User: My target is a DUF192 domain-containing protein from Alcaligenaceae, possibly a single domain of it, and my binder is a 72-residue minibinder.

Target sequence: MVASDRQQTITYCLSPLAKIKGLLTKTSLPAGEYYVFPSCQAIHTFGMRFAIDVIFCNKEGLILKYCRQVVPNRIVFCRDAFFAIELCANEFLNQEQLKIIVSTCLKLDKSYPQRIRWI

Starting binder: QKKFKFPGYGTLTVNKKKEKDGITKLTFSLKFKDKPDIKLIFQGDEKKMKIKEKDAIKKFKNNFENIAKLLQ

This is the structural model for those sequences.
Amino acid sequence: MVASDRQQTITYCLSPLAKIKGLLTKTSLPAGEYYVFPSCQAIHTFGMRFAIDVIFCNKEGLILKYCRQVVPNRIVFCRDAFFAIELCANEFLNQEQLKIIVSTCLKLDKSYPQRIRWI
Amino acid sequence: QKKFKFPGYGTLTVNKKKEKDGITKLTFSLKFKDKPDIKLIFQGDEKKMKIKEKDAIKKFKNNFENIAKLLQ
Repeated sequence: MVASDRQQTITYCLSPLAKIKGLLTKTSLPAGEYYVFPSCQAIHTFGMRFAIDVIFCNKEGLILKYCRQVVPNRIVFCRDAFFAIELCANEFLNQEQLKIIVSTCLKLDKSYPQRIRWI
Repeated sequence: QKKFKFPGYGTLTVNKKKEKDGITKLTFSLKFKDKPDIKLIFQGDEKKMKIKEKDAIKKFKNNFENIAKLLQ
């Protein structure tokens, strides 16, 4: 559990257009806002205007790779990832904090991302 | 906008908005009695999401208490 009373906003980007529009029009990403990209083993930051953190997780929500301070115009990979999360570079999440955020959604849709099953 | 109360646990609020660029936002606001609120936003091309608002509401209603328990 995050130790603040701050509202958490989790945005699932369900199509390529939603992914492209999501962060590319922003000038920052506040703490407590998370963008989840299903069926995602690679994240690029081309066209971004700020640095972000990228977390790659398996289907149980376990962190496989935590990429800190990914600047614009980079590509990061995690071969075994089930999904990726983009978040503010000023915030560090441990496995317990991430489990709470991710389990809310993964528990509601147990489908492997067979071309993206959503709640 | 739809609102569902879960006595002892909290409230689920559902809002759907279609933006002019063709992106549909489906927002679930989960407010809990003693825990921080969670907002879940699903966004994408409505035709490709395959998520019916009614079906997603049913899943959240059926799991609201379990979600509240995970936040301990």

What does the site look like?

Advisor: It centres on a target strand, whose backbone hydrogen-bonds from Q8 to L14 with the binder's fourth strand and the preceding loop. Binder D21 and I23 meet the target helix carrying L17, A18 and K21, while the binder's second helix rests against target I100, T104 and L108. All structures and changes in binding here come from computation, not experiment.

User: What does K39E do in the binder's fourth strand?

Advisor: It ranks about the same, so the start remains the best design so far. Glutamate keeps the backbone hydrogen bonds to target Q8 and I10 and the contact with T9, but leaves Q7 as the binder shifts. The charge here seems to matter little, perhaps because this position works mainly through its backbone.

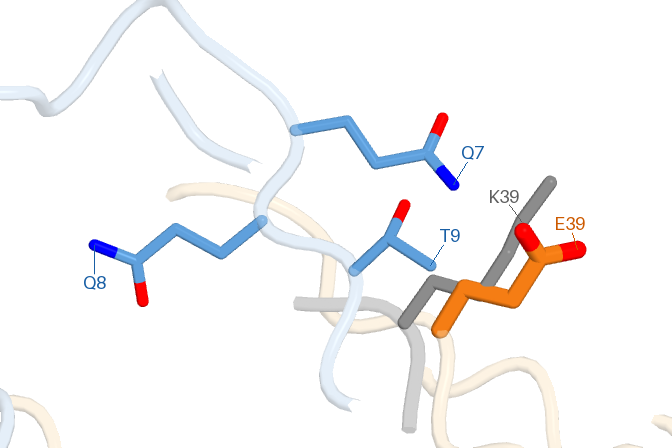
K39E beside target Q7, Q8 and T9, with the old side chain gray, the new one orange and target residues blue. Dashes in these pictures mark polar contacts in a single prediction; the discussion ignores those that don't recur across predictions.

User: And F42Y, along the same strand?

Advisor: Predicted affinity is higher, and the mutation is carried forward. The ring still lies against target Y12 and L14, and tyrosine adds a hydrogen bond to D109. Its hydroxyl probably helps by reaching a polar partner without sacrificing the hydrophobic fit. Nearby, binder L40 takes over from F60 in touching target L108.

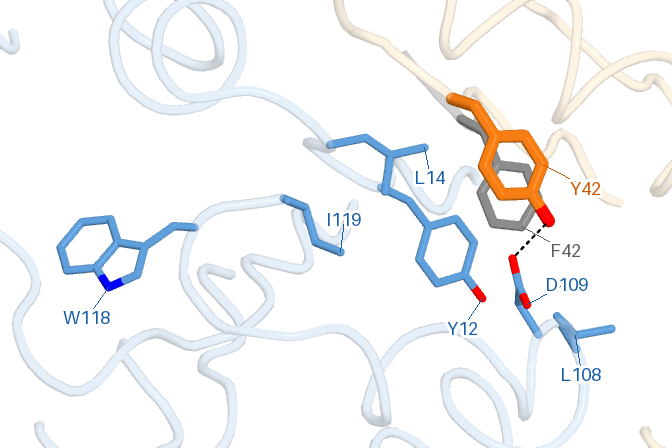
F42Y with target Y12, L14, L108 and D109.

User: What about K59F in the second helix?

Advisor: It ranks worse than the best design so far and is dropped. Lysine donates a hydrogen bond to the backbone of target L108, whereas phenylalanine leans on S111 in a shifted pose. In this design, the new contact apparently fails to repay the change.

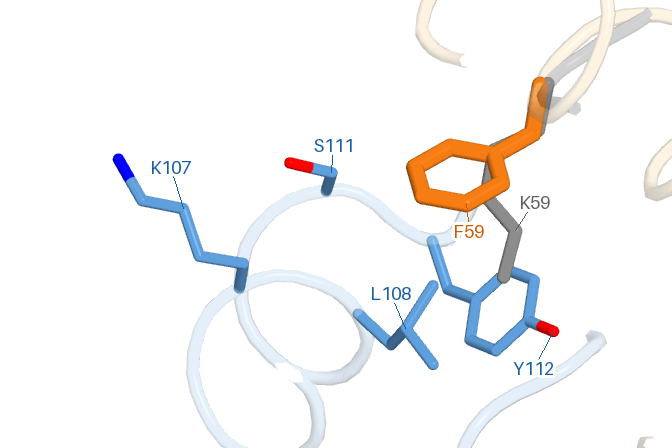
K59F near target L108 and S111, with the old binder laid onto the new pose.

User: How does the loop mutation D21E fare?

Advisor: Predicted affinity is lower, so D21 stays. Aspartate forms a salt bridge with target K21, while glutamate only grazes L17. Since the charge is unchanged, side-chain length probably matters for this pairing.

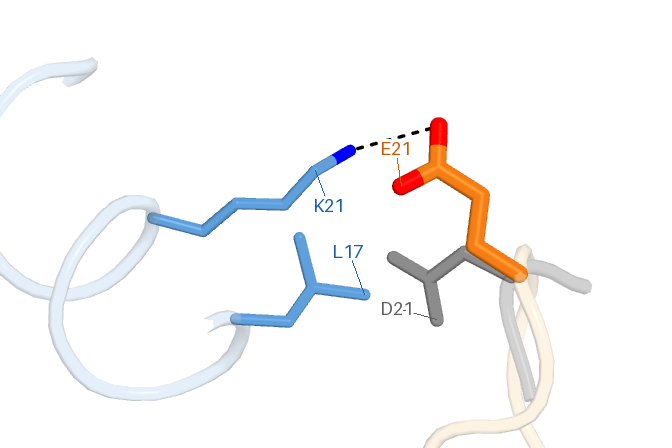
D21E near target L17 and K21, with the old binder laid onto the new pose.

User: What happens with K59L?

Advisor: The ranking holds roughly level, and lysine stays. Leucine trades the hydrogen bond to target L108 for contacts with S111 and Y112. The pose also moves, letting binder N63 hydrogen-bond to target S111, so gains and losses may cancel.

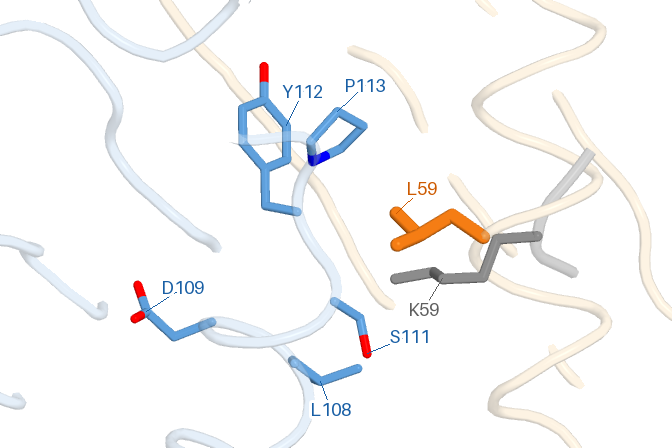
K59L with target L108, S111 and Y112.

User: And Q43K in the fourth strand?

Advisor: This step ranks worse and is set aside. Lysine preserves the backbone bonds to target Y12 and L14 and still touches T11, but loses glutamine's contacts with C13 and A18. A charged tip may suit those largely nonpolar neighbours poorly.

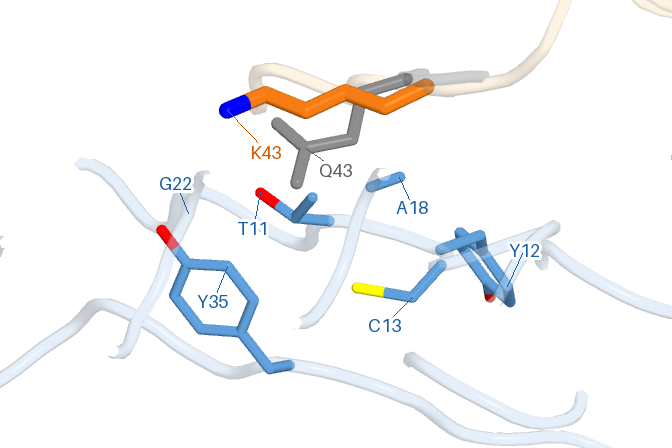
Q43K among target T11, Y12, C13 and A18.

User: What does K48L do in the first helix?

Advisor: It ranks better and joins F42Y in the best design so far. Lysine touches target L14 and I119 and hydrogen-bonds to the L14 backbone; leucine keeps only the nonpolar contact with L14. A hydrophobic side chain may cover that leucine more cheaply than a charged one, which prefers water.

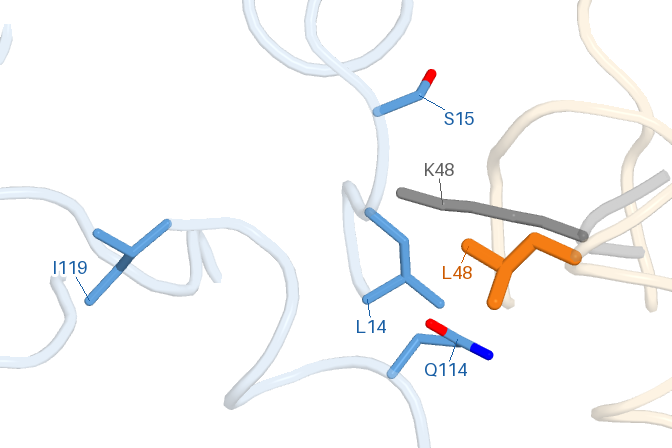
K48L with target L14, S15 and I119.

User: Back in the second helix, what about K59A?

Advisor: Predicted affinity is essentially unchanged, so the mutation is not kept. In this design, lysine bonds to the backbone of target K110 and touches S111, while alanine meets Y112. New contacts elsewhere, including a hydrogen bond from binder Y42 to target Y112, may compensate.

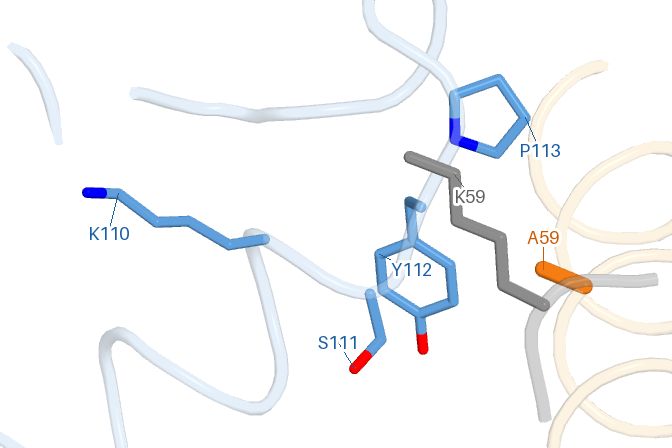
K59A beside target K110, S111 and Y112.

User: How about D21P?

Advisor: It ranks worse, and aspartate is retained. Proline cannot form the salt bridge to target K21 and merely brushes L17, while binder I23 comes away from target A18. Glutamate loses the same bridge, which strengthens the inference that it contributes.

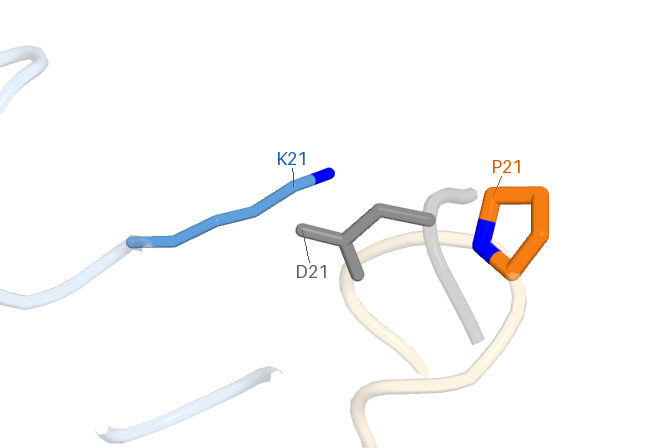
D21P next to target K21.

User: And K52D, in the loop between the binder's helices?

Advisor: The ranking hardly moves, so K52 stays. Lysine hydrogen-bonds to the backbone of target S111 and touches P113; aspartate just skims Q114. Either those contacts are worth little, or new ones, such as binder I51 against target Y112, replace them.

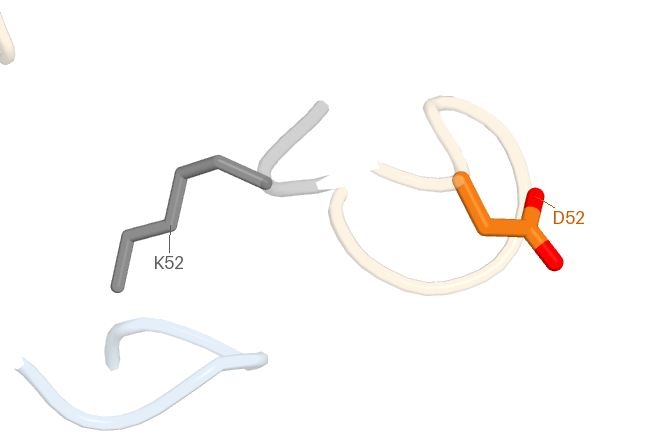
K52D with the old binder laid onto the new pose and no target residue close enough to draw.

User: What does K39P do?

Advisor: Predicted affinity is far lower, and the mutation is discarded. K39 makes backbone hydrogen bonds with target Q8 and I10, but the proline variant cannot be placed reliably, so its contacts are unknown. Proline lacks a backbone NH and restricts the chain's shape, so it probably disrupts the pairing that glutamate preserves.

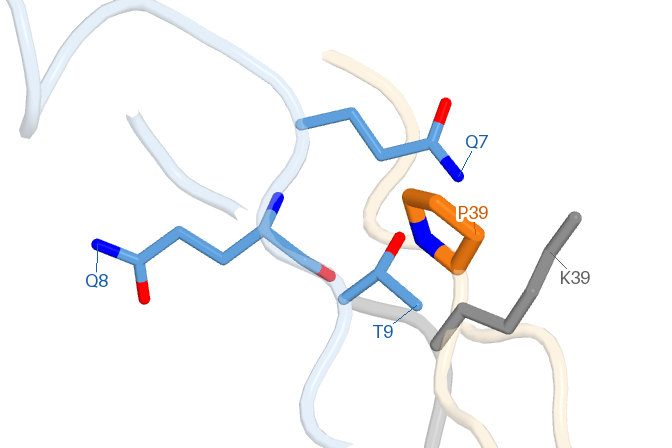
K39P laid onto the earlier design's pose, near target Q7, Q8 and T9.

User: What about Q43M?

Advisor: This one ranks better and is carried forward with F42Y and K48L. Methionine keeps the backbone bonds to target Y12 and L14 and the contact with T11. It also reaches A18, which glutamine no longer touches after K48L. A flexible, nonpolar chain seems to fit this spot. Meanwhile, binder K59 loses its contacts with target K110 and S111.

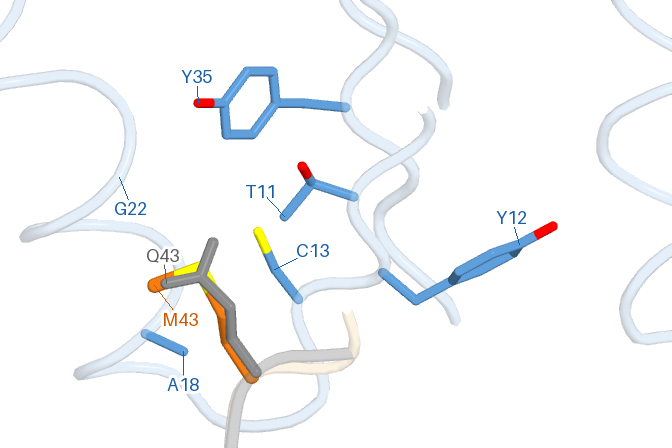
Q43M among target T11, Y12, C13 and A18.

User: And M43E from there?

Advisor: Predicted affinity is lower, so methionine stays. Glutamate maintains the strand pairing and touches target T11 but loses A18, as lysine does. That suggests neither charge suits this position.

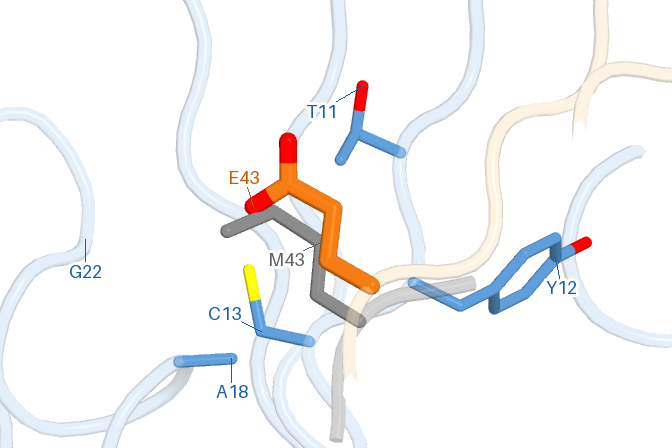
M43E with target T11, C13 and A18.

User: How does L71I fare, near the binder's C-terminus?

Advisor: It makes no real difference to the ranking, and leucine remains. Leucine only just reaches target T104, and isoleucine is similarly marginal against L108, so there seems little to gain or lose.

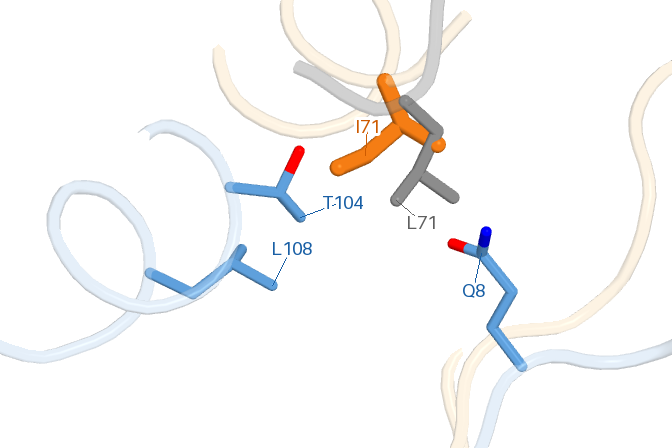
L71I near target Q8, T104 and L108.

User: What about I41D, within the fourth strand?

Advisor: It ranks far worse and is dropped. Isoleucine spans target T9 and T11; aspartate loses T9, although the backbone bonds to I10 and Y12 persist. Isoleucine favors strands and can cover threonine methyl groups, so a short, charged replacement probably costs on both fronts.

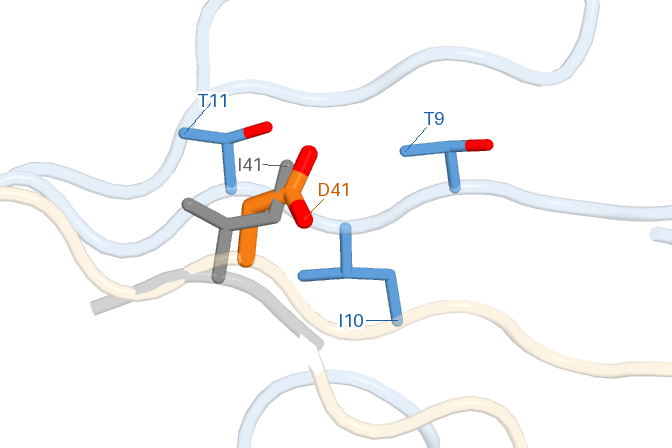
I41D opposite target T9, I10 and T11.

User: How does M43L compare?

Advisor: It ranks worse, and methionine is retained. Leucine makes the same backbone bonds to target Y12 and L14 and also touches T11 and A18, so the local contacts do not explain the drop. Farther off, binder D21 and I23 no longer rest against target K21. The branched side chain may fit less easily than methionine's pliable one, and being nonpolar does not appear to be enough.

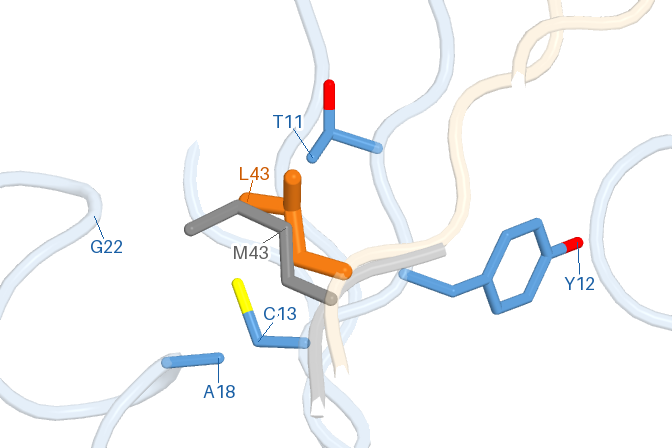
M43L with target T11, C13 and A18.

User: What does K59F do on the present design?

Advisor: Here predicted affinity is higher, and the mutation is kept. By now lysine has no consistent partner on the target, while phenylalanine settles against target T104, K107 and L108 in a shifted pose. The same mutation ranks worse before K48L and Q43M are present, when lysine has a hydrogen bond to lose. Its value appears to depend on what it replaces and where the ring can land.

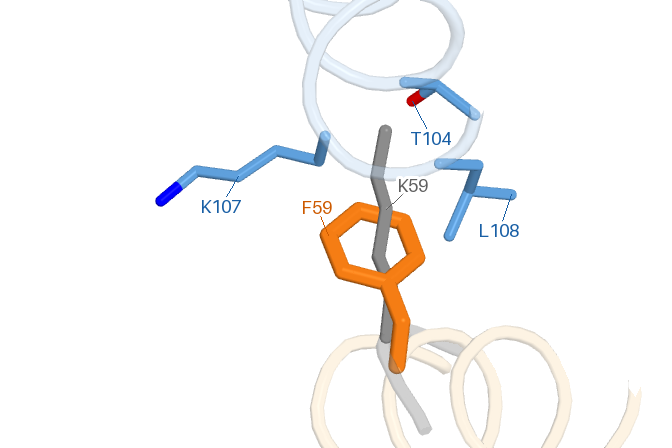
K59F near target T104, K107 and L108, with the old binder laid onto the new pose.

User: And A56I, in the same helix?

Advisor: It ranks better and becomes part of the best design so far. Alanine touches target L108, yet isoleucine has no lasting contact with the target, so the benefit is probably indirect. The binder repositions, bringing its Y42 and L48 against target W118 and its I51 against target Y112. In exchange, it gives up hydrogen bonds to target S15 and S111, and binder M49 leaves target L14. The bulkier side chain may change how the binder's helices sit, favoring contact with those aromatic residues.

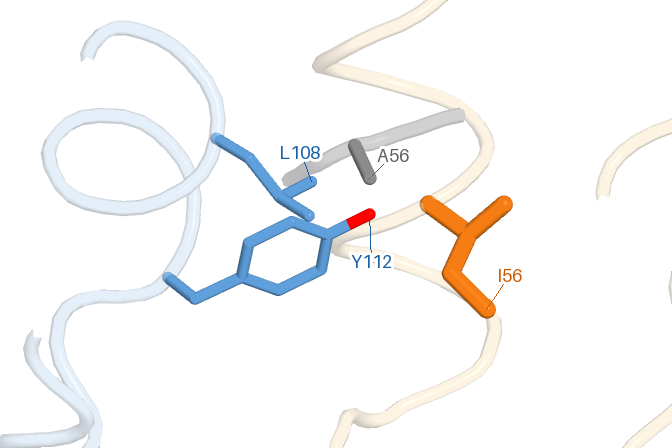
A56I near target L108 and Y112.

User: What happens with I41N?

Advisor: Predicted affinity is far lower, so I41 stays. Asparagine keeps the backbone bonds to target I10 and Y12 and even adds a hydrogen bond to T11, but it loses T9. The pose moves, and the binder's Y42, I51 and F59 part from target W118, Y112 and L108, respectively. Because neutral asparagine and charged aspartate both fare so poorly, the likely cause is the loss of a hydrophobic, strand-favoring side chain rather than charge alone.

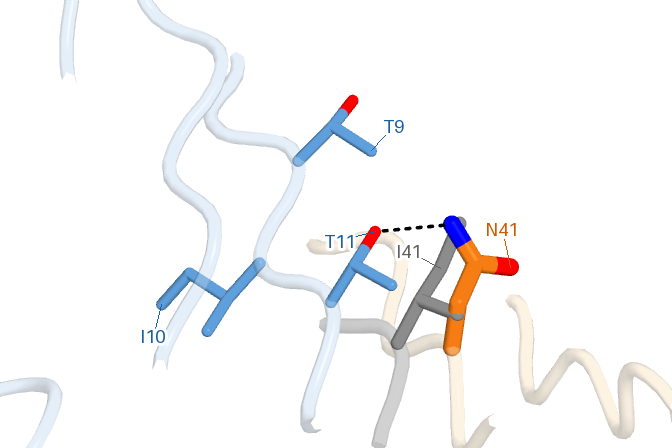
I41N opposite target T9, I10 and T11.

User: Which design ranks best overall?

Advisor: The one carrying F42Y, Q43M, K48L, A56I and K59F. It ranks far better than the start, and its interface is predicted with confidence.

Final binder: QKKFKFPGYGTLTVNKKKEKDGITKLTFSLKFKDKPDIKLIYMGDEKLMKIKEKDIIKFFKNNFENIAKLLQ

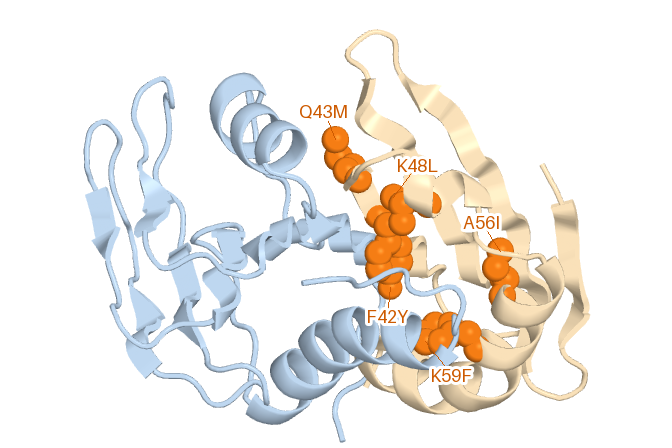
The whole final complex, with the target pale blue, the binder pale orange and the side chains that differ from the start as orange spheres.

User: So what does this target want from a binder?

Advisor: The predictions favor an unbroken backbone pairing between binder positions 37 to 43 and target Q8 to L14, with well-fitted side chains along it. That means a branched hydrophobic isoleucine at 41 across target T9 and T11, tyrosine at 42 against target Y12, L14 and W118, and flexible, uncharged methionine at 43 beside target T11. Around the strand, they favor aspartate at 21 for the salt bridge to target K21, and leucine at 48 against target W118. With L48 and M43 in place, phenylalanine suits 59, ending up against target L108, S111 and Y112, and isoleucine at 56 seems to help through the pose.

They weigh most heavily against proline at binder position 39 and short polar or charged residues at 41. They also disfavor either charge or leucine at 43, and glutamate or proline at 21. Reversing the charge at 39 or 52, or swapping leucine for isoleucine at 71, makes little predicted difference.